The starting design is an antibody Fv set against a peptidase inhibitor I78 family protein from Xanthomonadaceae.

Target: MLSGCISSVGPRVSGSGRCSDESLHWAVGQPANEENMRRISRESGAGLVNPIGPDRSVQKDHRDDRLRVFIDANNVIQAARCE

Starting design: VH: QVQLPESGPRLVKPSETLSLTCSVSGESVNNIETYWTWIRQHPGKGLEWIGNILLSYITKYSPSLKTRLTISIDTSKNQFYLRLNSATAADTAVYYCARYEESLDDDGPYIDLMDVWGQGTTVTVSS VL: DIVMTQSPLSLPVTPGEPASISCRSSQSLLDRSGNNYLDWYLQKPGQSPQLLIYLASNRFSGVPDRFSGSGSGTYFTLKISRVEAEDVGVYYCMQKRRLPLTFGQGTKVEIK

The two are predicted to dock like this:
């Protein structure tokens, strides 16, 4: 078996769920469908993924393991930020 | 008022699949703000988070259970489910479903709360 | 995983007297915004857990003001200023800084 083949795998969540949004620019303008949301979750490494609908205010807290995905009324991703 | 009754078989044989249902009332299970959550409590021990699900497809699982665990949603029935394969005696516990939800109160110092819990259902894994 | 350790594990009390429960985490629960991701729950006999305190020090809706939480980083305290008979049960701290969510072992508070 290829137990040592981990070379091209993207960011890995390693118990902490630390969030990175540096590679998520592709998601802006995309539909917030299952495929895209699973990919965002995976690529961010976030322990928490919180979709934020239109007209929703967010608390002024911060978590380094949380990705907030801002979604408009047409179900289109407007932003994806680790906050 | 939101209510989260748990249901399912109380006795599960070793190596079989433990399957539980949480019936959500008072709120849609298809809620972008809510992680629907399973927690268990072992006899004479404390609480253990099992995992949660958001929007039918964003799941987070306890690492200790991940390989045996599936959490899913059926939006037409307004229910979410726990499926734990290959049950052992160590899975004997009281199982709770719970709501883990981001608060909308802009004036308060709050965020994700586990504020609503089901009443719990006891599952025994035994021959 | 973040390990949560409660003390004491058993706390016999006399009604009207204060009680104090401590919770220690193996990693800091404080984030850069100043939030401590530590909640307190009470499980009364025969009931499911109920939320008492969130983010270390905020009382949840409907929780009497005799309950207060304090602490930061790795050490937290729940205080009951004057214990009442309805306060018996098992108290749990829970961290929500990192998945998996983890709980302390519980502190059983009972009337002596």
């Amino acid at each position: 078996m290829l137990s040592g083949c981990i070379s091209s795998v993207g960011p890995r969540v390693s118990g902490s769920g630390r969030c990175s949004d540096e590679s998520l620019h592709w998601a802006v303008g995309q539909p917030a469908n299952e495929e895209n949301m699973r990919r965002i979750s995976r690529e961010s490494g976030a322990g928490l993924v919180n979709p934020i609908g239109p007209d929703r205010s967010v608390q002024k807290d911060h978590r380094d393991d949380r990705l907030r995905v801002f979604i408009d009324a047409n179900n289109v991703i407007q932003a994806a930020r680790c906050e | 008022q939101v209510q989260l009754p748990e249901s399912g078989p109380r006795l599960v044989k070793p190596s079989e699949t433990l399957s539980l249902t949480c019936s959500v009332s008072g709120e849609s299970v298809n809620n972008i703000e809510t992680y629907w959550t399973w927690i268990r409590q072992h006899p004479g021990k404390g609480l253990e988070w099992i995992g949660n699900i958001l929007l039918s497809y964003i799941t987070k699982y306890s690492p200790s259970l991940k390989t045996r665990l599936t959490i899913s949603i059926d939006t037409s029935k307004n229910q979410f489910y726990l499926r734990l394969n290959s049950a052992t005696a160590a899975d004997t516990a009281v199982y709770y479903c719970a709501r883990y939800e981001e608060s909308l109160d802009d004036d308060g110092p709050y965020i994700d709360l586990m504020d609503v819990w089901g009443q719990g259902t006891t599952v025994t894994v035994s021959s | 995983d973040i390990v949560m350790t409660q003390s004491p594990l058993s706390l016999p009390v006399t009604p009207g007297e204060p009680a104090s429960i401590s919770c220690r985490s193996s990693q800091s629960l404080l984030d850069r915004s100043g939030n401590n991701y530590l909640d307190w729950y009470l499980q009364k006999p025969g009931q499911s857990p109920q939320l008492l305190i969130y983010l270390a020090s905020n009382r949840f809706s409907g929780v009497p003001d005799r309950f207060s939480g304090s602490g930061s980083g790795t050490y937290f305290t729940l205080k009951i200023s004057r214990v009442e008979a309805e306060d018996v049960g098992v108290y749990y701290c829970m961290q929500k800084r990192r998945l998996p969510l983890t709980f302390g072992q519980g502190t059983k508070v009972e009337i002596k």

Numbering is sequential along each chain, with H: marking the heavy chain, L: the light chain and no prefix the target. The heavy chain covers the strand from Leu48 to Pro51, a neighboring helix and the loop around Arg56. The light chain meets Ser16 and the loop from His62 to Asp64. Every structure and binding outcome here is computed, not measured.

## H:Tyr35 and two arginines

This design has tryptophan in place of H:Tyr35, which hydrogen-bonds to the Val49 backbone, and histidine in place of both L:Arg97 and L:Arg98, which form salt bridges with Asp64. Is it a predicted improvement in binding? No, a large regression. No reliable pose emerges. Mostly neutral histidines may serve Asp64 poorly, but the three effects cannot be separated.

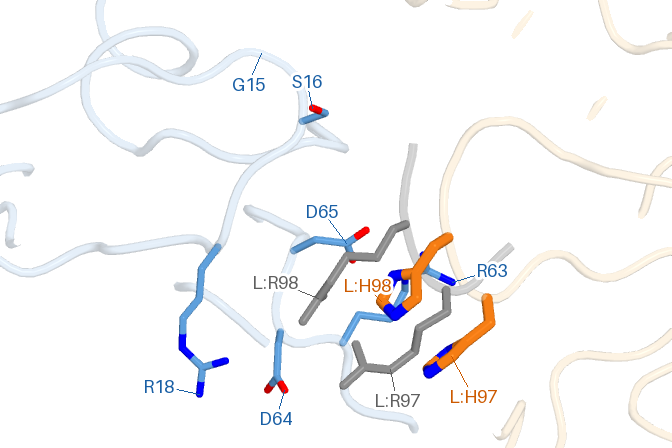
Histidines at L:97 and L:98 near Arg63 and Asp64, with old side chains gray, new ones orange and target residues blue. Each close-up shows one of several predicted models, with close polar atoms joined by dashes; the text goes by what most predictions agree on, which may be fewer bonds.

## H:Lys60

H:Lys60 touches Gly47 and hydrogen-bonds to Ser41 and the Ala46 backbone. Is tryptophan in its place predicted to out-bind the start? Yes, and it is kept. Tryptophan lies against Gly15, Gly47, Leu48 and Val49, bonding to the Ala46 and Gly47 backbone. Its broad ring probably suits the surface that glycines leave exposed.

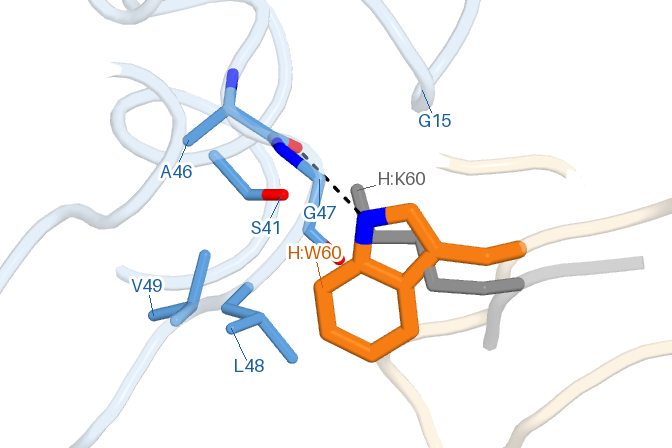
Tryptophan at H:60 beside Gly47, Leu48 and Val49.

## H:Leu54, H:Trp60 and H:Asp112

Here isoleucine stands in place of H:Leu54, which contacts Pro51, leucine in place of H:Trp60, and histidine in place of H:Asp112, which grazes Leu48. Is modelled binding more or less avid than in the best design so far? Less avid, with no dependable pose. Losing the ring is one possible cause.

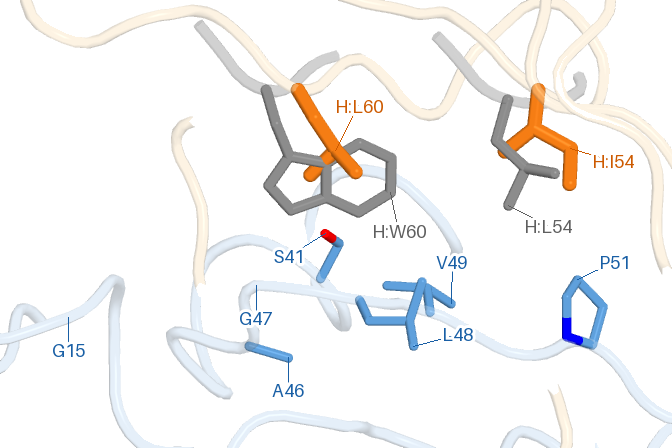
Leucine at H:60 and isoleucine at H:54 near Gly47, Val49 and Pro51.

## H:Leu55

H:Leu55 only brushes Pro51. Would phenylalanine in its place mature predicted affinity? No, it erodes it. The ring does rest on Pro51, while L:Arg98 loses touch with Asp65, but the contacts offer no clear explanation.

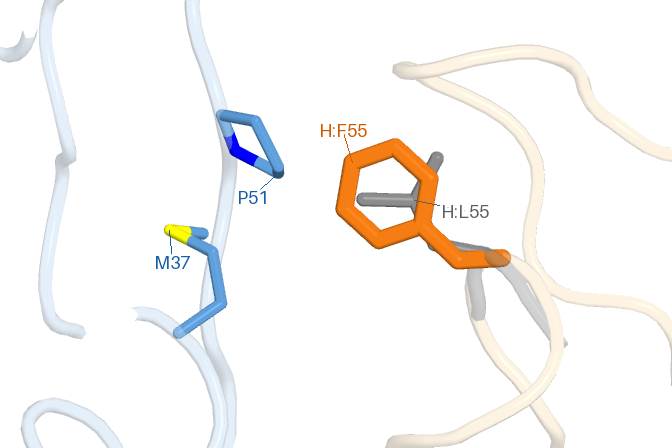
Phenylalanine at H:55 near Met37 and Pro51.

## H:Ile32

H:Ile32 rests against Pro51. Does serine in its place reduce predicted binding? No, it increases it, and serine stays. It still touches Pro51, although H:Leu54 no longer does. Bulk seems unnecessary here, but the gain itself is unexplained.

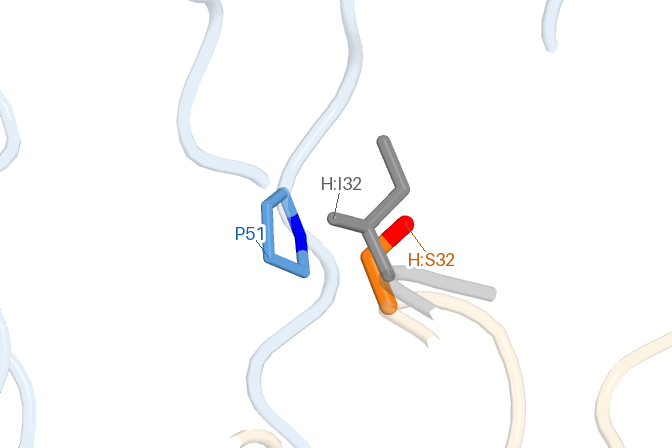
Serine at H:32 beside Pro51.

## H:Glu33, H:Tyr35 and L:Tyr37

This design puts aspartate in place of H:Glu33, the salt-bridge partner of Arg56; phenylalanine in place of H:Tyr35, bonded to Val49 and Asn50; and glutamine in place of L:Tyr37, which lies against Arg63. Does computed binding improve? No, it falls sharply, and the pose is uncertain. Phenylalanine lacks tyrosine's hydrogen-bonding hydroxyl, which may contribute.

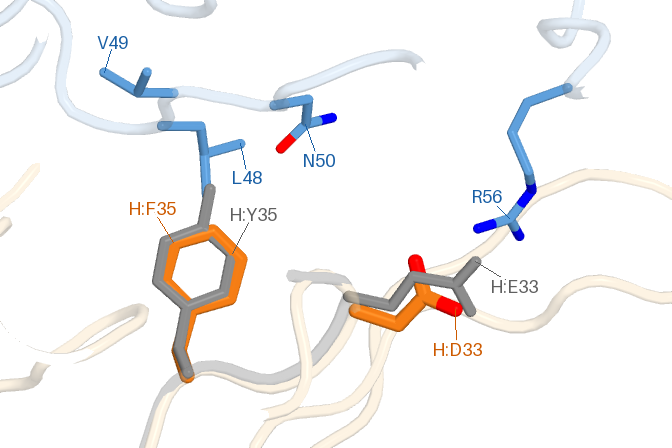
Phenylalanine at H:35 and aspartate at H:33, overlaid on the earlier pose near Val49, Asn50 and Arg56.

## H:Glu33, H:Leu104 and H:Asp112

Now take tyrosine in place of H:Glu33, still paired with Arg56; aspartate in place of H:Leu104, by now without steady contact; and threonine in place of H:Asp112, which skims Leu48 and Arg63. Can this out-bind the best design so far in prediction? Yes, it can, and all three carry forward. Only the threonine even grazes the target, but the pose shifts, bringing H:Leu54 onto Val49 and H:Trp60 onto Val13. The gain may come from this reseating.

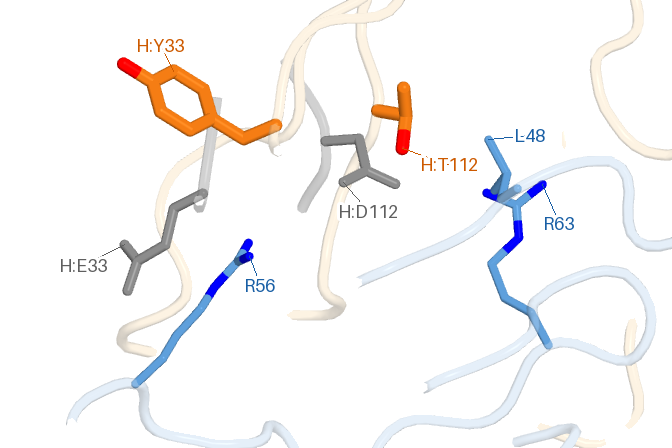
Threonine at H:112 and tyrosine at H:33 near Leu48, Arg56 and Arg63.

## H:Asp104

H:Asp104 has no lasting target contact. With valine in its place, is predicted binding more or less avid? Less avid. Valine just reaches Arg56 and Gln59, while backbone hydrogen bonds from H:Thr59 to Val13 and L:Leu99 to Ser16 disappear, suggesting an indirect effect.

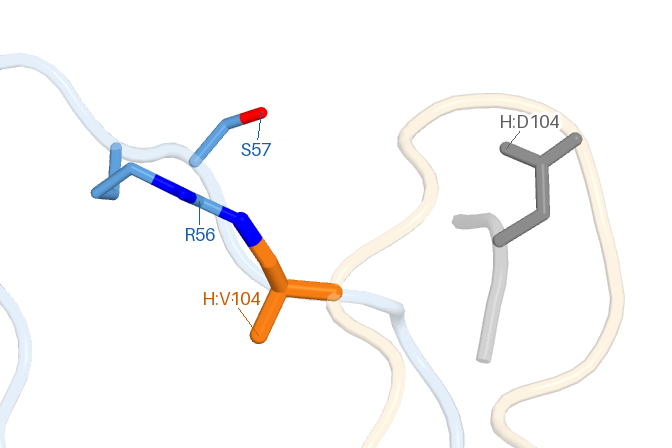
Valine at H:104 near Arg56 and Ser57.

## H:Tyr57

H:Tyr57 lies along the helix at Glu34, Met37 and Arg38. Would asparagine in its place be expected to mature affinity? No, it erodes it greatly. Asparagine makes hydrogen bonds with Glu34 and Arg38, but leaves Met37, and the pose shifts. The new bonds apparently cannot make up for the ring's packing.

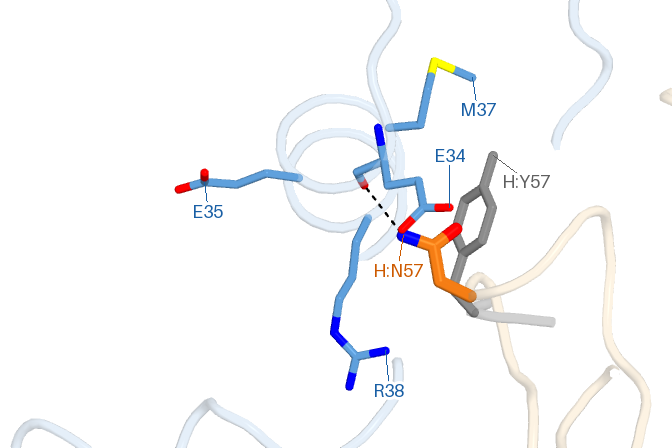
Asparagine at H:57 beside Glu34, Met37 and Arg38.

## H:Tyr35, H:Ser56 and H:Thr59

Consider phenylalanine in place of H:Tyr35, which meets Leu48 and Val49; aspartate in place of H:Ser56, which brushes Ser7; and asparagine in place of H:Thr59, backbone-bonded to Val13. Does this reduce modelled binding? Yes, greatly, leaving no trustworthy pose. Suspicion again falls on the missing hydroxyl at H:35, though that replacement is never made alone.

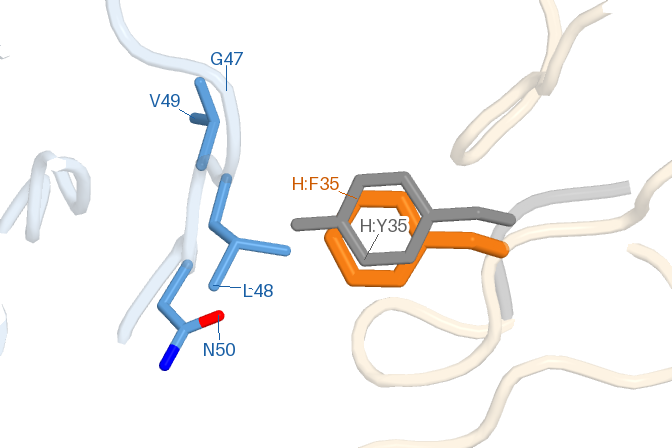
Phenylalanine at H:35 near Leu48, Val49 and Asn50.

## H:Trp60

H:Trp60 now covers Val13, Gly47 and Val49 and bonds to the Ala46 backbone. Is valine in its place a predicted improvement? No, a large regression, without a settled pose. Valine is probably too small to span this patch, and its side chain cannot hydrogen-bond.

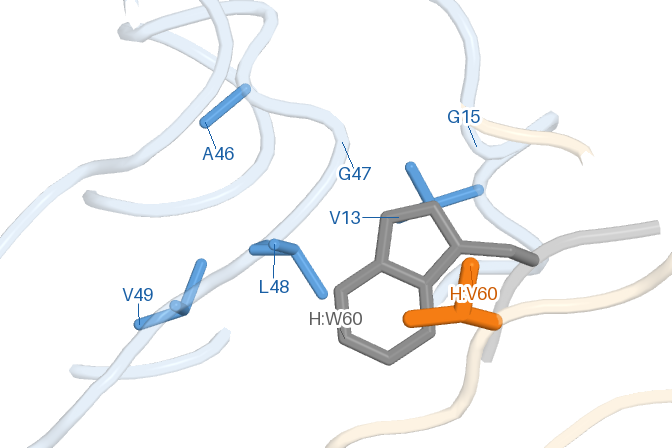
Valine at H:60 near Val13, Ala46, Gly47 and Val49.

## L:Arg98

L:Arg98 pairs with Asp64 and touches Ser16 and the like-charged Arg18. Is lysine in its place expected to out-bind the best design so far? No, it falls short. Lysine only skims Ser16 and Asp65, and the salt bridge is gone. Arginine's flat, branched tip seems to matter beyond its charge.

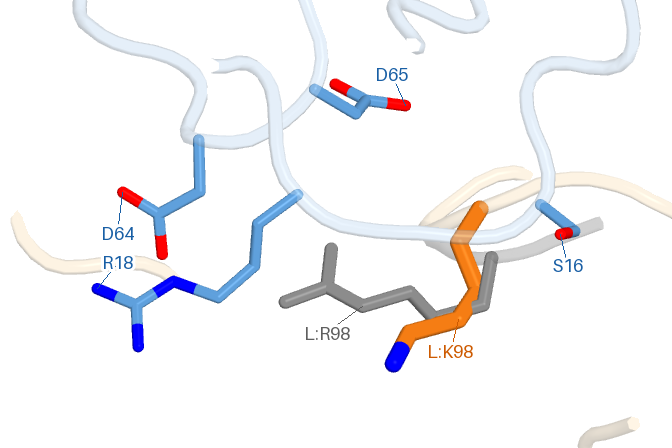
Lysine at L:98 near Ser16, Arg18, Asp64 and Asp65.

## H:Thr34, H:Ser103 and H:Pro109

This design has isoleucine in place of H:Thr34, threonine in place of H:Ser103 and leucine in place of H:Pro109, three residues lacking steady target contact. Is computed binding more or less avid? More avid, and all three are kept. The newcomers make no steady contact either, but H:Ser32 and H:Tyr33 now hydrogen-bond to Arg56, perhaps because the loops settle differently.

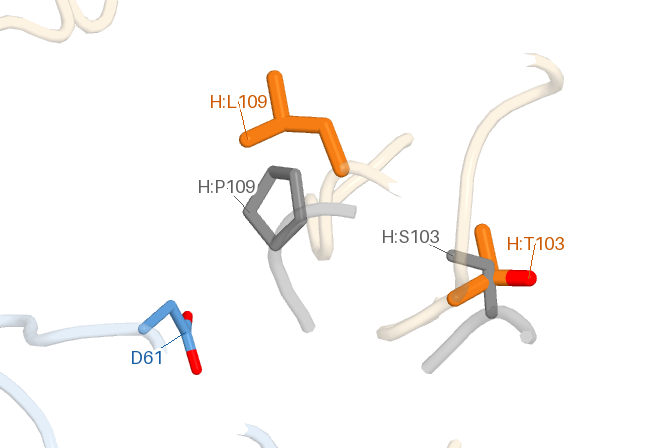
Leucine at H:109 and threonine at H:103, shown with Asp61.

## H:Thr112

H:Thr112 now sits against Leu48. Would aspartate in its place mature predicted affinity? No, it erodes it severely. Aspartate bonds to Gln59 instead, the pose moves, and H:Ser32 and H:Tyr33 lose their bonds to Arg56. A charge probably fits poorly beside the nonpolar Leu48.

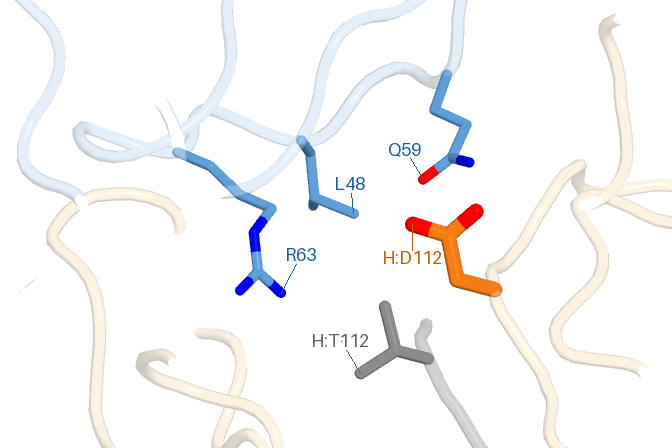
Aspartate at H:112 near Leu48, Gln59 and Arg63.

## H:Ile53, H:Tyr110 and L:Arg98

Take leucine in place of H:Ile53, which has no steady contact; glutamate in place of H:Tyr110, which rests on Gln59 and Asp61; and tryptophan in place of L:Arg98, a partner of Asp64. Does predicted binding drop? Yes, steeply. Glutamate gains salt bridges with Arg56, Arg66 and Arg68 but sits near the like-charged Asp61. Tryptophan packs widely but cannot pair with Asp64. Those costs may outweigh the added contacts.

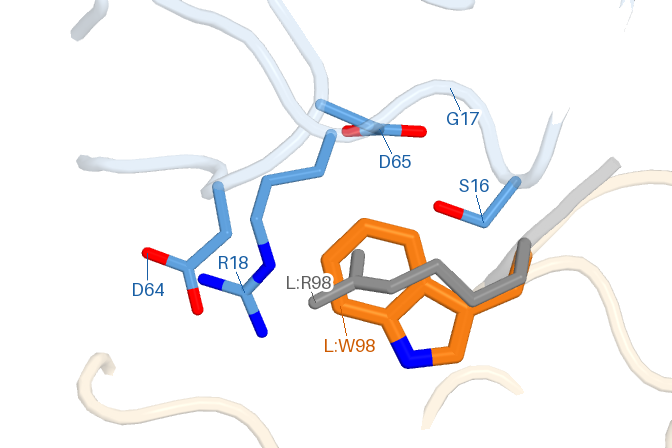
Tryptophan at L:98 beside Ser16, Arg18 and Asp64.

## H:Leu54

H:Leu54 packs against Val49. Does isoleucine in its place improve modelled binding? No, it is a regression. Isoleucine hardly reaches Val49, suggesting that where the side chain branches matters here.

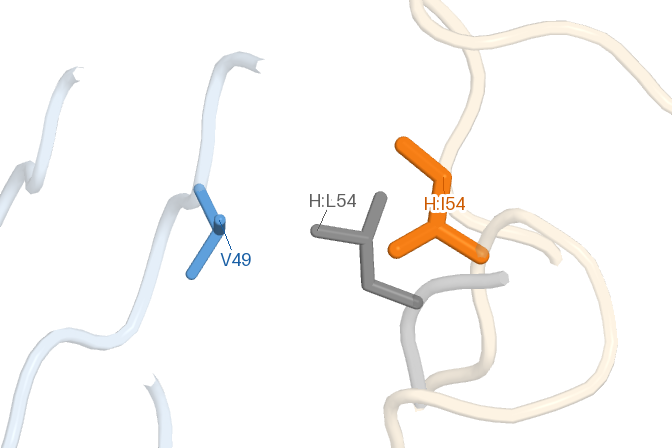
Isoleucine at H:54 near Val49.

## H:Ile53, H:Leu55 and L:Arg98

Here leucine stands in place of the non-contacting H:Ile53, aspartate in place of H:Leu55 at the edge of Pro51, and isoleucine in place of L:Arg98 opposite Asp64. Can this out-bind the best design so far in prediction? No, it falls far short. Aspartate still just grazes Pro51, and isoleucine touches Ser16 and Gly17. The lost salt bridge is a plausible contributor.

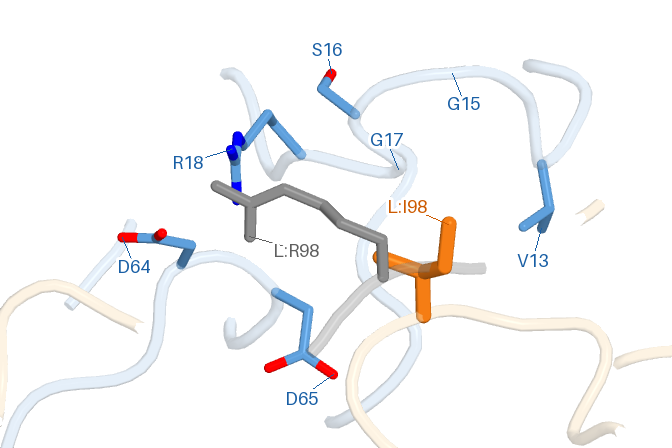
Isoleucine at L:98 near Ser16, Gly17 and Asp64.

## H:Leu54, H:Tyr110 and L:Asp31

This design puts proline in place of H:Leu54 on Val49, lysine in place of H:Tyr110 on Gln59 and Asp61, and asparagine in place of L:Asp31, which brushes His62 and Arg63. Is predicted binding more or less avid? Far less avid, with no reliable pose. Proline might distort its loop, or nearby arginines might repel lysine.

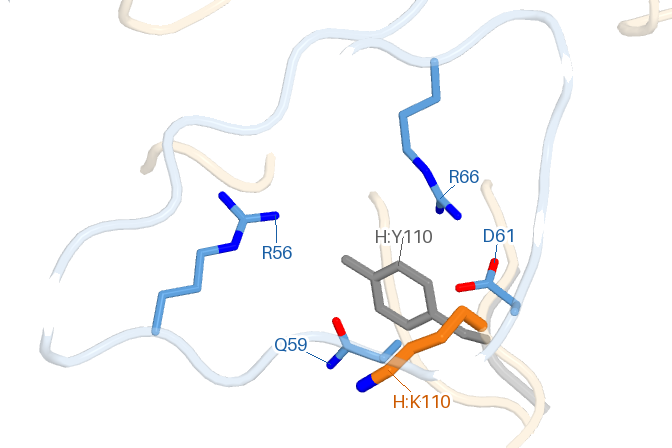
Lysine at H:110, overlaid on the earlier pose near Arg56, Gln59, Asp61 and Arg66.

## What the predictions favor

The best design overall carries H:Ser32, H:Tyr33, H:Ile34, H:Trp60, H:Thr103, H:Asp104, H:Leu109 and H:Thr112. It is predicted to bind far better than the start, with a confidently modelled interface.

Final design: VH: QVQLPESGPRLVKPSETLSLTCSVSGESVNNSYIYWTWIRQHPGKGLEWIGNILLSYITWYSPSLKTRLTISIDTSKNQFYLRLNSATAADTAVYYCARYEETDDDDGLYITLMDVWGQGTTVTVSS VL: DIVMTQSPLSLPVTPGEPASISCRSSQSLLDRSGNNYLDWYLQKPGQSPQLLIYLASNRFSGVPDRFSGSGSGTYFTLKISRVEAEDVGVYYCMQKRRLPLTFGQGTKVEIK

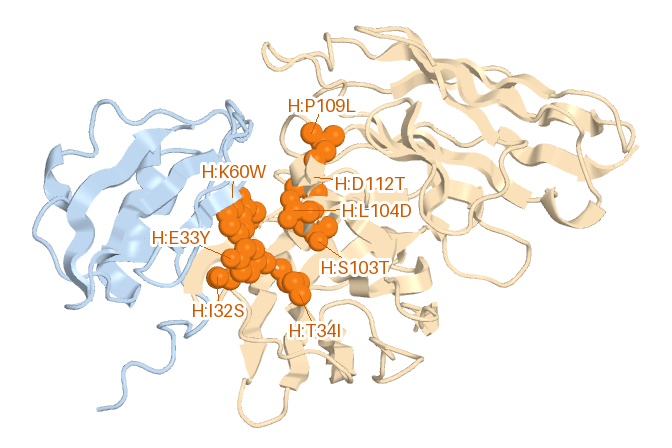
The final complex, with the target pale blue, the binder pale orange and side chains that differ from the start as orange spheres.

The predictions favor close, uncharged packing around Gly47 to Val49: tryptophan at H:60, leucine at H:54 and threonine at H:112. They also favor a tyrosine ring at H:57 against the helix, arginine at L:98 facing Asp64, and a small serine at H:32, which joins H:Tyr33 in bonding to Arg56. H:Tyr35, H:Tyr110 and L:Arg97 look worth keeping, though they change only in combinations.

The predictions disfavor shrinking the rings at H:57 and H:60, placing aspartate beside Leu48, and giving up the arginine's salt bridge for packing or for lysine's charge alone.